Reshaping a minibinder against an archaeal TGS domain

The starting design is an 82-residue helical minibinder that rests its third and fourth helices against the strands and loops of its target, a TGS domain-containing protein from Archaea. All structures and effects described here come from computational prediction, and real binding may differ.

Target sequence: MVCKITVSGKTTEVPAGTTVMDAAKEVGIVPDAYLFLIDGKPVPMDTPIADGQTVKAMKVASGG

Starting binder: SEVEELERIIARLFGEEARRALRYLSERELRGIYQHVREAKRRHPGRSAREIVRSVMKAVLEVQGDLSEEARRLFKRAFGLN

Predicted structure:
Amino acid sequence: MVCKITVSGKTTEVPAGTTVMDAAKEVGIVPDAYLFLIDGKPVPMDTPIADGQTVKAMKVASGG
Amino acid sequence: SEVEELERIIARLFGEEARRALRYLSERELRGIYQHVREAKRRHPGRSAREIVRSVMKAVLEVQGDLSEEARRLFKRAFGLN
Repeated sequence: MVCKITVSGKTTEVPAGTTVMDAAKEVGIVPDAYLFLIDGKPVPMDTPIADGQTVKAMKVASGG
Repeated sequence: SEVEELERIIARLFGEEARRALRYLSERELRGIYQHVREAKRRHPGRSAREIVRSVMKAVLEVQGDLSEEARRLFKRAFGLN
């Protein structure tokens, strides 16, 4: 059973139940510049990713 | 709590209308927004907290599909978005 994290159009599979924070670590991104989305809605980093879900890491423009 | 912290930050930076606008978002959404703001402030202490919050709220409005037009107008007005 797998779930996914997408960063800049590249998708990585992680085990179901992996938290957003752990998935971000797996793909090697620092979470401070990203908003994490499930179904277009922000979620906190301690959210476990359910079977079949994809979390999208969206970089937020940091200069305004 | 994280939601209360975000509300306090937003009330200080944008006023009570902006704080009340957060009621259109769920607790989970607010916690995600707070964590981003906290981390961005920690990593970029020289950046304006107001600009950090404005950027994230703009991004949320661009991706969020569940807000009514009334709610969207309130967010744009309260956070100075266009």

On helix 3, the binder's R28, E29, R31, I33 and Q35 line the target loop running from K41 to D46, while its H36, E39 and R43 meet the target's D32 to Y34. Helix 4 lays V56 and V63 on the target's hydrophobic L35, L37 and M58. Just beyond that helix, the binder's Q64 and D66 meet target K41. Each mutant is compared with the baseline, the best design up to that point.

Swapping in R28F/Q64T is predicted to leave a weaker binder. F28 keeps the arginine's packing on target V43 and P44 and adds target T47. The shorter T64, however, loses target K41 and only grazes target G40, and binder H36 slips off target A33. These losses may outweigh what the ring adds.

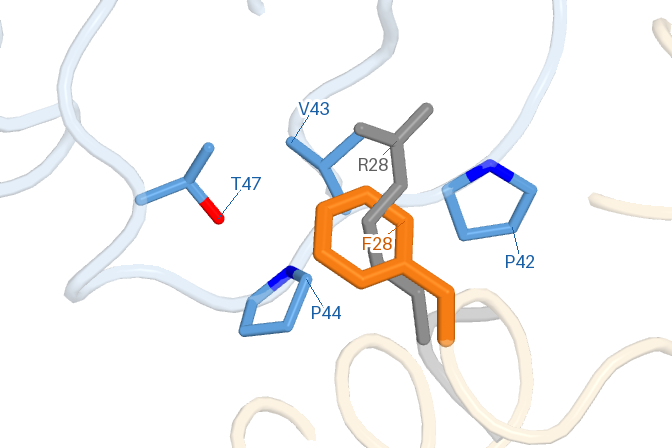
R28F beside target P42, V43, P44 and T47, with the old side chain gray, the new one orange and the target's residues blue. The close-ups each come from a single predicted structure, whose polar contacts are dashed; the text goes by what most predictions agree on, which may be fewer bonds.

For the R28Q/R47Y mutant, predicted binding deteriorates. Q28 still touches target P44 but no longer V43. In the loop after helix 3, R47 packs on target S62 and hydrogen-bonds to its backbone, whereas Y47 finds no lasting partner. Both swaps shed contacts, so either could be responsible.

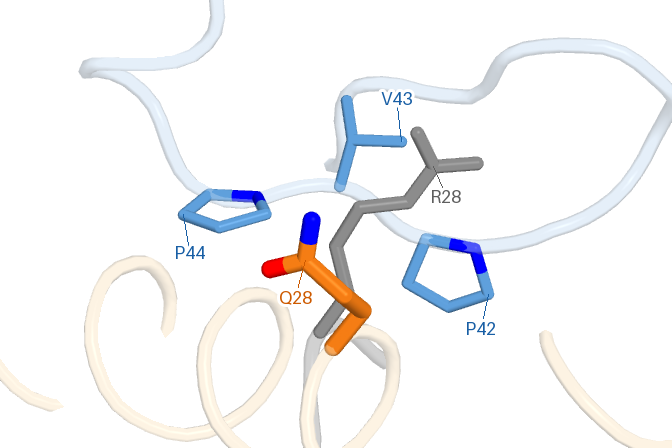
R28Q with target P42, V43 and P44.

Once G32R/E39D is made, the binder is expected to grip far more loosely than the baseline. The mutant cannot be placed reliably on the target. Binder G32 lies just within reach of target L35, V43 and P44, so an arginine there plausibly crowds a close, nonpolar spot. D39 also shortens a side chain that packs on target D32, while keeping its like charge.

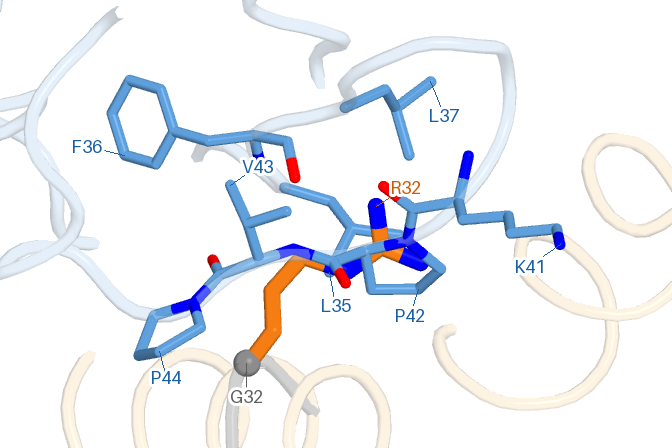
G32R, laid onto the earlier design's pose, among target L35, F36, L37 and K41 to P44.

R38K/R47M seems to diminish predicted affinity. Neither arginine nor lysine at binder position 38 holds a steady contact, which directs suspicion to position 47. Methionine cannot replace the arginine's hydrogen bond to target S62 and merely brushes target G64.

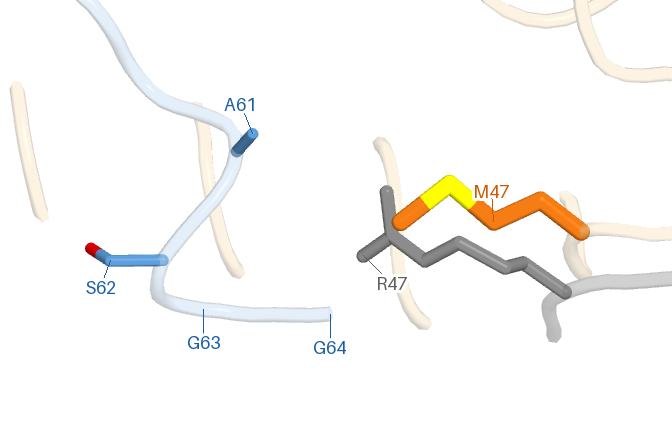
R47M near target A61, S62, G63 and G64.

V63K/Q64Y comes out far behind the baseline in the prediction. K63 keeps the valine's packing on target L37 and M58 but brings a positive charge close to target K56, a likely source of repulsion. Y64 packs on target K41 as the glutamine does, and binder V56 loses target L35.

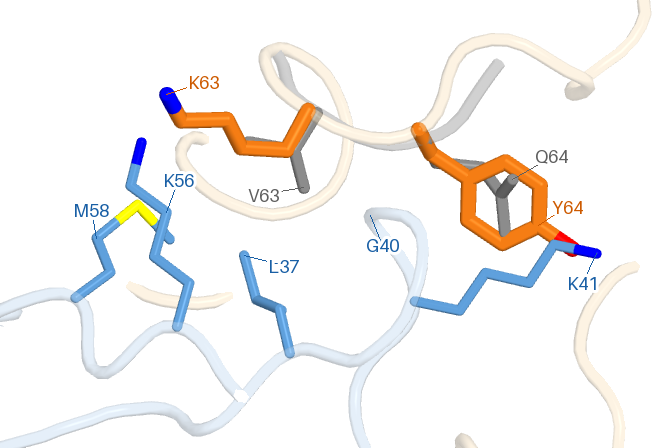
V63K/Q64Y with target L37, G40, K41, K56 and M58.

Introduce R28E/Q35T and what you get is a large decline in modelled binding. No dependable arrangement of the two chains emerges. In the baseline, Q35 packs on target P44 and hydrogen-bonds to the backbone of target M45, a reach threonine probably lacks. E28 meanwhile shortens and reverses the charge of the side chain covering target V43 and P44.

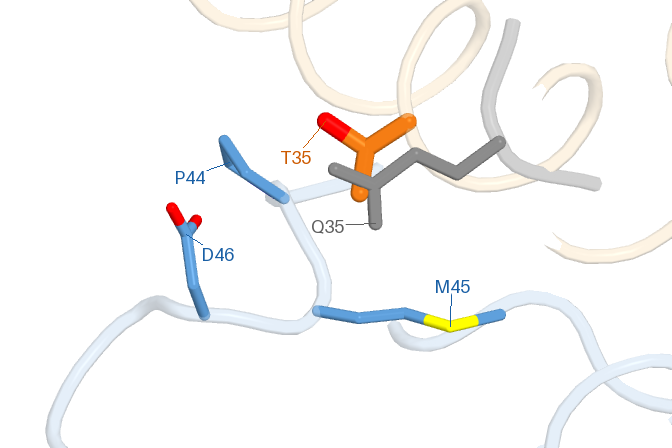
Q35T beside target P44, M45 and D46.

Swapping in R43K/E51K should give a stronger binder, according to the prediction. K43 still packs on target D32 but lacks the arginine's salt bridge, and position 51, on helix 4, has no steady target contact before or after. The contacts do not explain the gain. Both swaps enter the baseline.

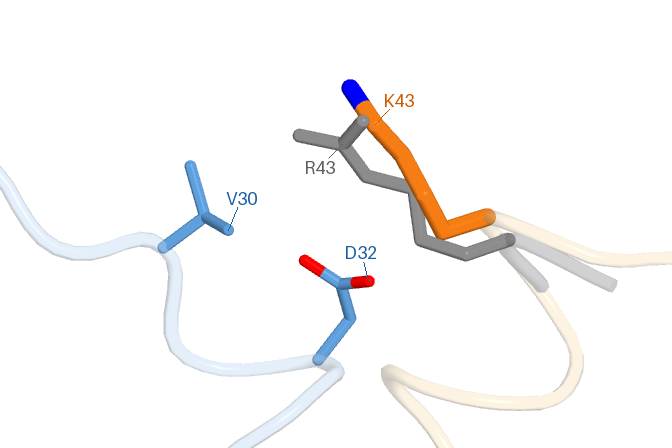
R43K near target V30 and D32.

For E29R/A59L, computed binding deteriorates sharply. The mutant has no trustworthy docked position. Binder E29 packs on target K41 and P42, so arginine there would set one positive charge beside another, a plausible cause. L59 enlarges an alanine that touches target M58, but its own effect cannot be read from this pair.

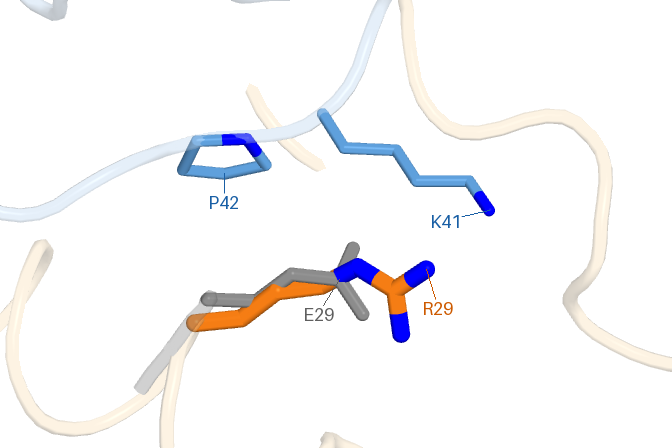
E29R with target K41 and P42.

With E29D/R31N in place, the predicted grip is much looser than the baseline's. Again the placement is uncertain. D29 keeps the charge but has one carbon less to lay along target K41 and P42. R31 packs on target P44 and forms a salt bridge with target D46, which a short, neutral asparagine cannot reproduce.

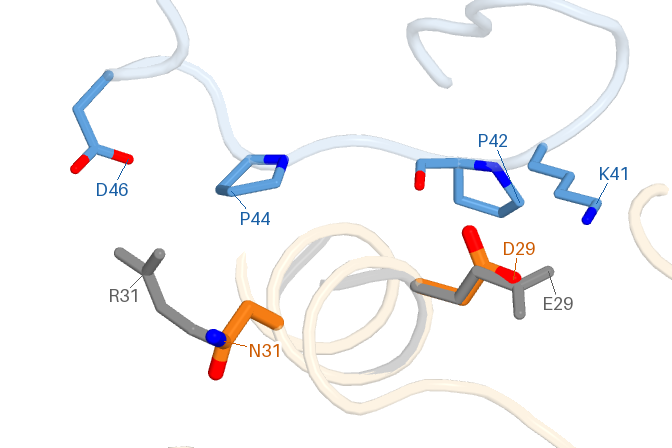
E29D/R31N, laid onto the earlier design's pose, with target K41, P42, P44 and D46.

V63A/Q64M appears to enhance affinity in the model. A63 keeps target L37 but gives up target M58, while M64 retains target K41 and extends onto P42. A flexible, nonpolar methionine suits a proline ring and the hydrocarbon stem of a lysine, so it may more than repay the smaller residue at 63. The pair is carried forward.

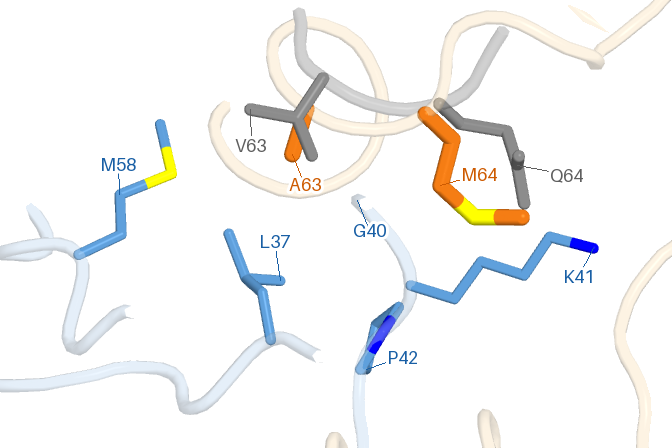
V63A/Q64M among target L37, G40, K41, P42 and M58.

K43R/K51W is predicted to finish well behind the baseline. The model cannot settle on a complex. Since arginine at 43 already packs on target D32 in the starting design, the tryptophan is the more natural suspect. Yet K51 has no steady target contact to lose, so the cause remains unclear.

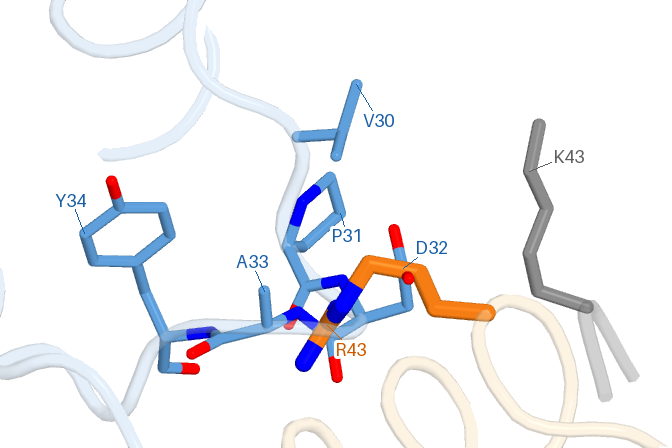
K43R, laid onto the earlier design's pose, beside target V30 to Y34.

Introduce E29Q/S55V and predicted binding falls steeply. Q29 keeps the packing on target K41 and P42 but drops the negative charge that may complement the lysine. V55 packs on target V60 at the cost of the serine's hydrogen bond to the backbone of target A61, and binder A59 loses target M58. Packing may be a poor substitute for these polar features.

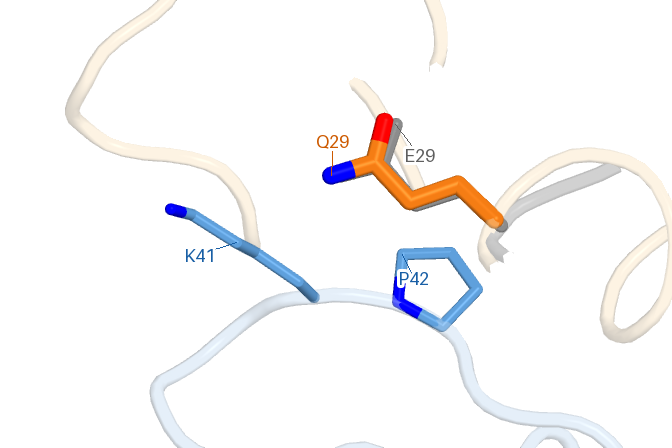
E29Q with target K41 and P42.

Swapping in E29D/Q35H is expected to leave a much weaker binder. Where it would sit is unresolved. D29 again shortens the side chain on target K41 and P42, and a rigid histidine ring may miss the glutamine's hydrogen bond to the backbone of target M45. Both mutants containing D29 fare badly, though each also changes another contact residue.

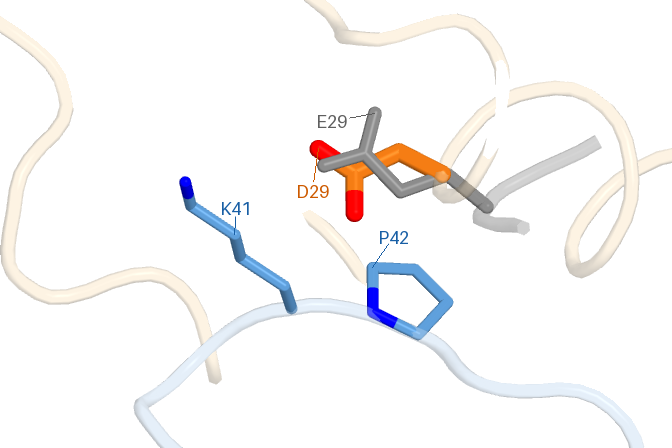
E29D next to target K41 and P42.

For R31L/M64F, modelled binding worsens greatly. The prediction offers no credible binding geometry. Leucine at 31 might still cover target P44 but cannot form the salt bridge with target D46. F64 is nonpolar like the methionine, but its stiff ring may fit less easily over target K41 and P42.

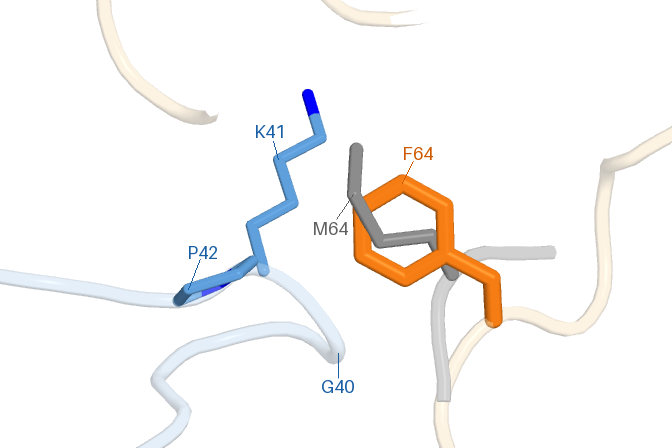
M64F beside target G40, K41 and P42.

Once E39L/A59L is made, the binder is predicted to hold the target more tightly than the baseline does. L39 keeps the packing on target D32, removes a negative charge beside it and adds target M45. L59 bridges target L35 and M58, where alanine reaches only M58, although binder A63 loses its packing on target L37. Better hydrophobic coverage plausibly explains the gain, and both swaps join the baseline. Since L59 is accepted here, E29R looks the likelier culprit in E29R/A59L.

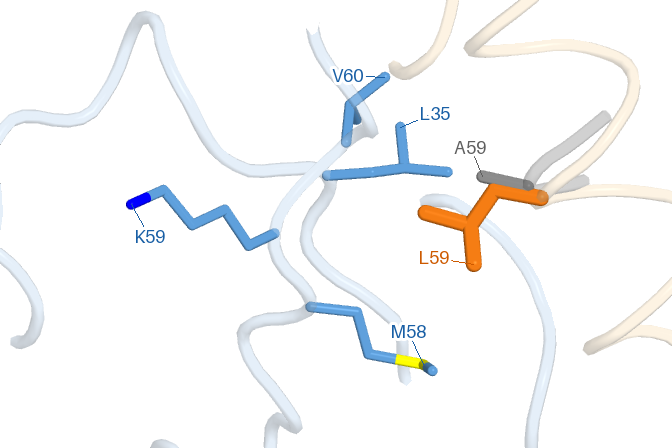
A59L with target L35, M58, K59 and V60.

Q35R/A63Y seems to reduce computed affinity. R35 gains a salt bridge with target D46 but gives up the packing on target P44 and the backbone hydrogen bond to target M45. Y63 covers target L37 and M58, which the alanine hardly reaches, while binder L59 loses M58. Binder H36 and V56 pick up packing on target Y34 and V60, respectively. The new contacts apparently fail to make up for those displaced.

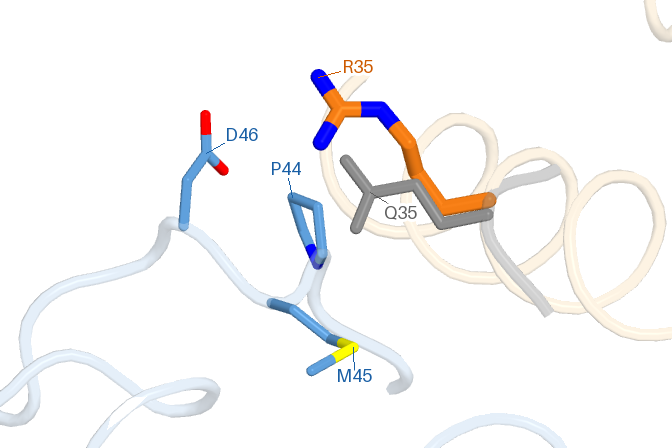
Q35R near target P44, M45 and D46.

The best design overall carries E39L/R43K/E51K/A59L/V63A/Q64M. It is predicted to bind far better than the starting design, with a confidently modelled interface.

Final binder: SEVEELERIIARLFGEEARRALRYLSERELRGIYQHVRLAKRKHPGRSARKIVRSVMKLVLEAMGDLSEEARRLFKRAFGLN

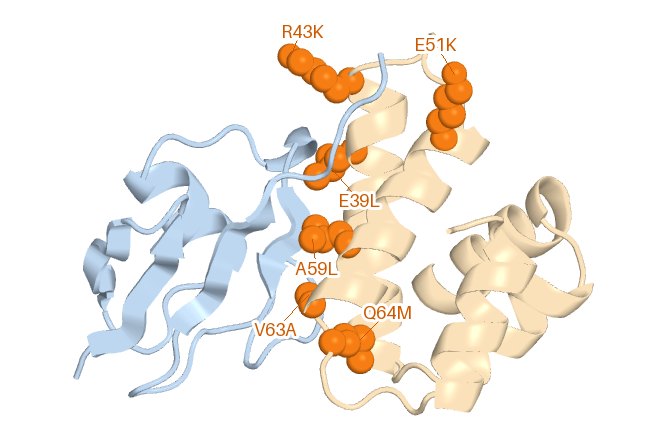
The whole final complex, with the target pale blue, the binder pale orange and the side chains that differ from the start as orange spheres.

Because the swaps come in pairs, preferences at single positions are inferences. Along the target's K41 to D46 loop, the predictions favor keeping the binder's long polar side chains: R28 over target V43 and P44, E29 beside target K41, R31 paired with target D46, and Q35 bonded to the backbone of target M45. The binder's I33 on target P42 and its D66 salt bridge to target K41 support this stretch. Elsewhere, binder H36 and H44 hydrogen-bond to target D32, binder K43 packs on it, and binder S55 bonds to the backbone of target A61.

Around these polar anchors, the predictions favor aliphatic side chains: L39 against target D32 and M45, V56 and L59 on the target's L35 and M58 patch, and M64 across target K41 and P42, with a small alanine sufficient at 63. They disfavor bulk at binder position 32, positive charge at 29 or 63 near the target's lysines, aromatic rings at 63 or 64, and trading away the hydrogen bonds and salt bridges made by binder positions 31, 35, 47 and 55.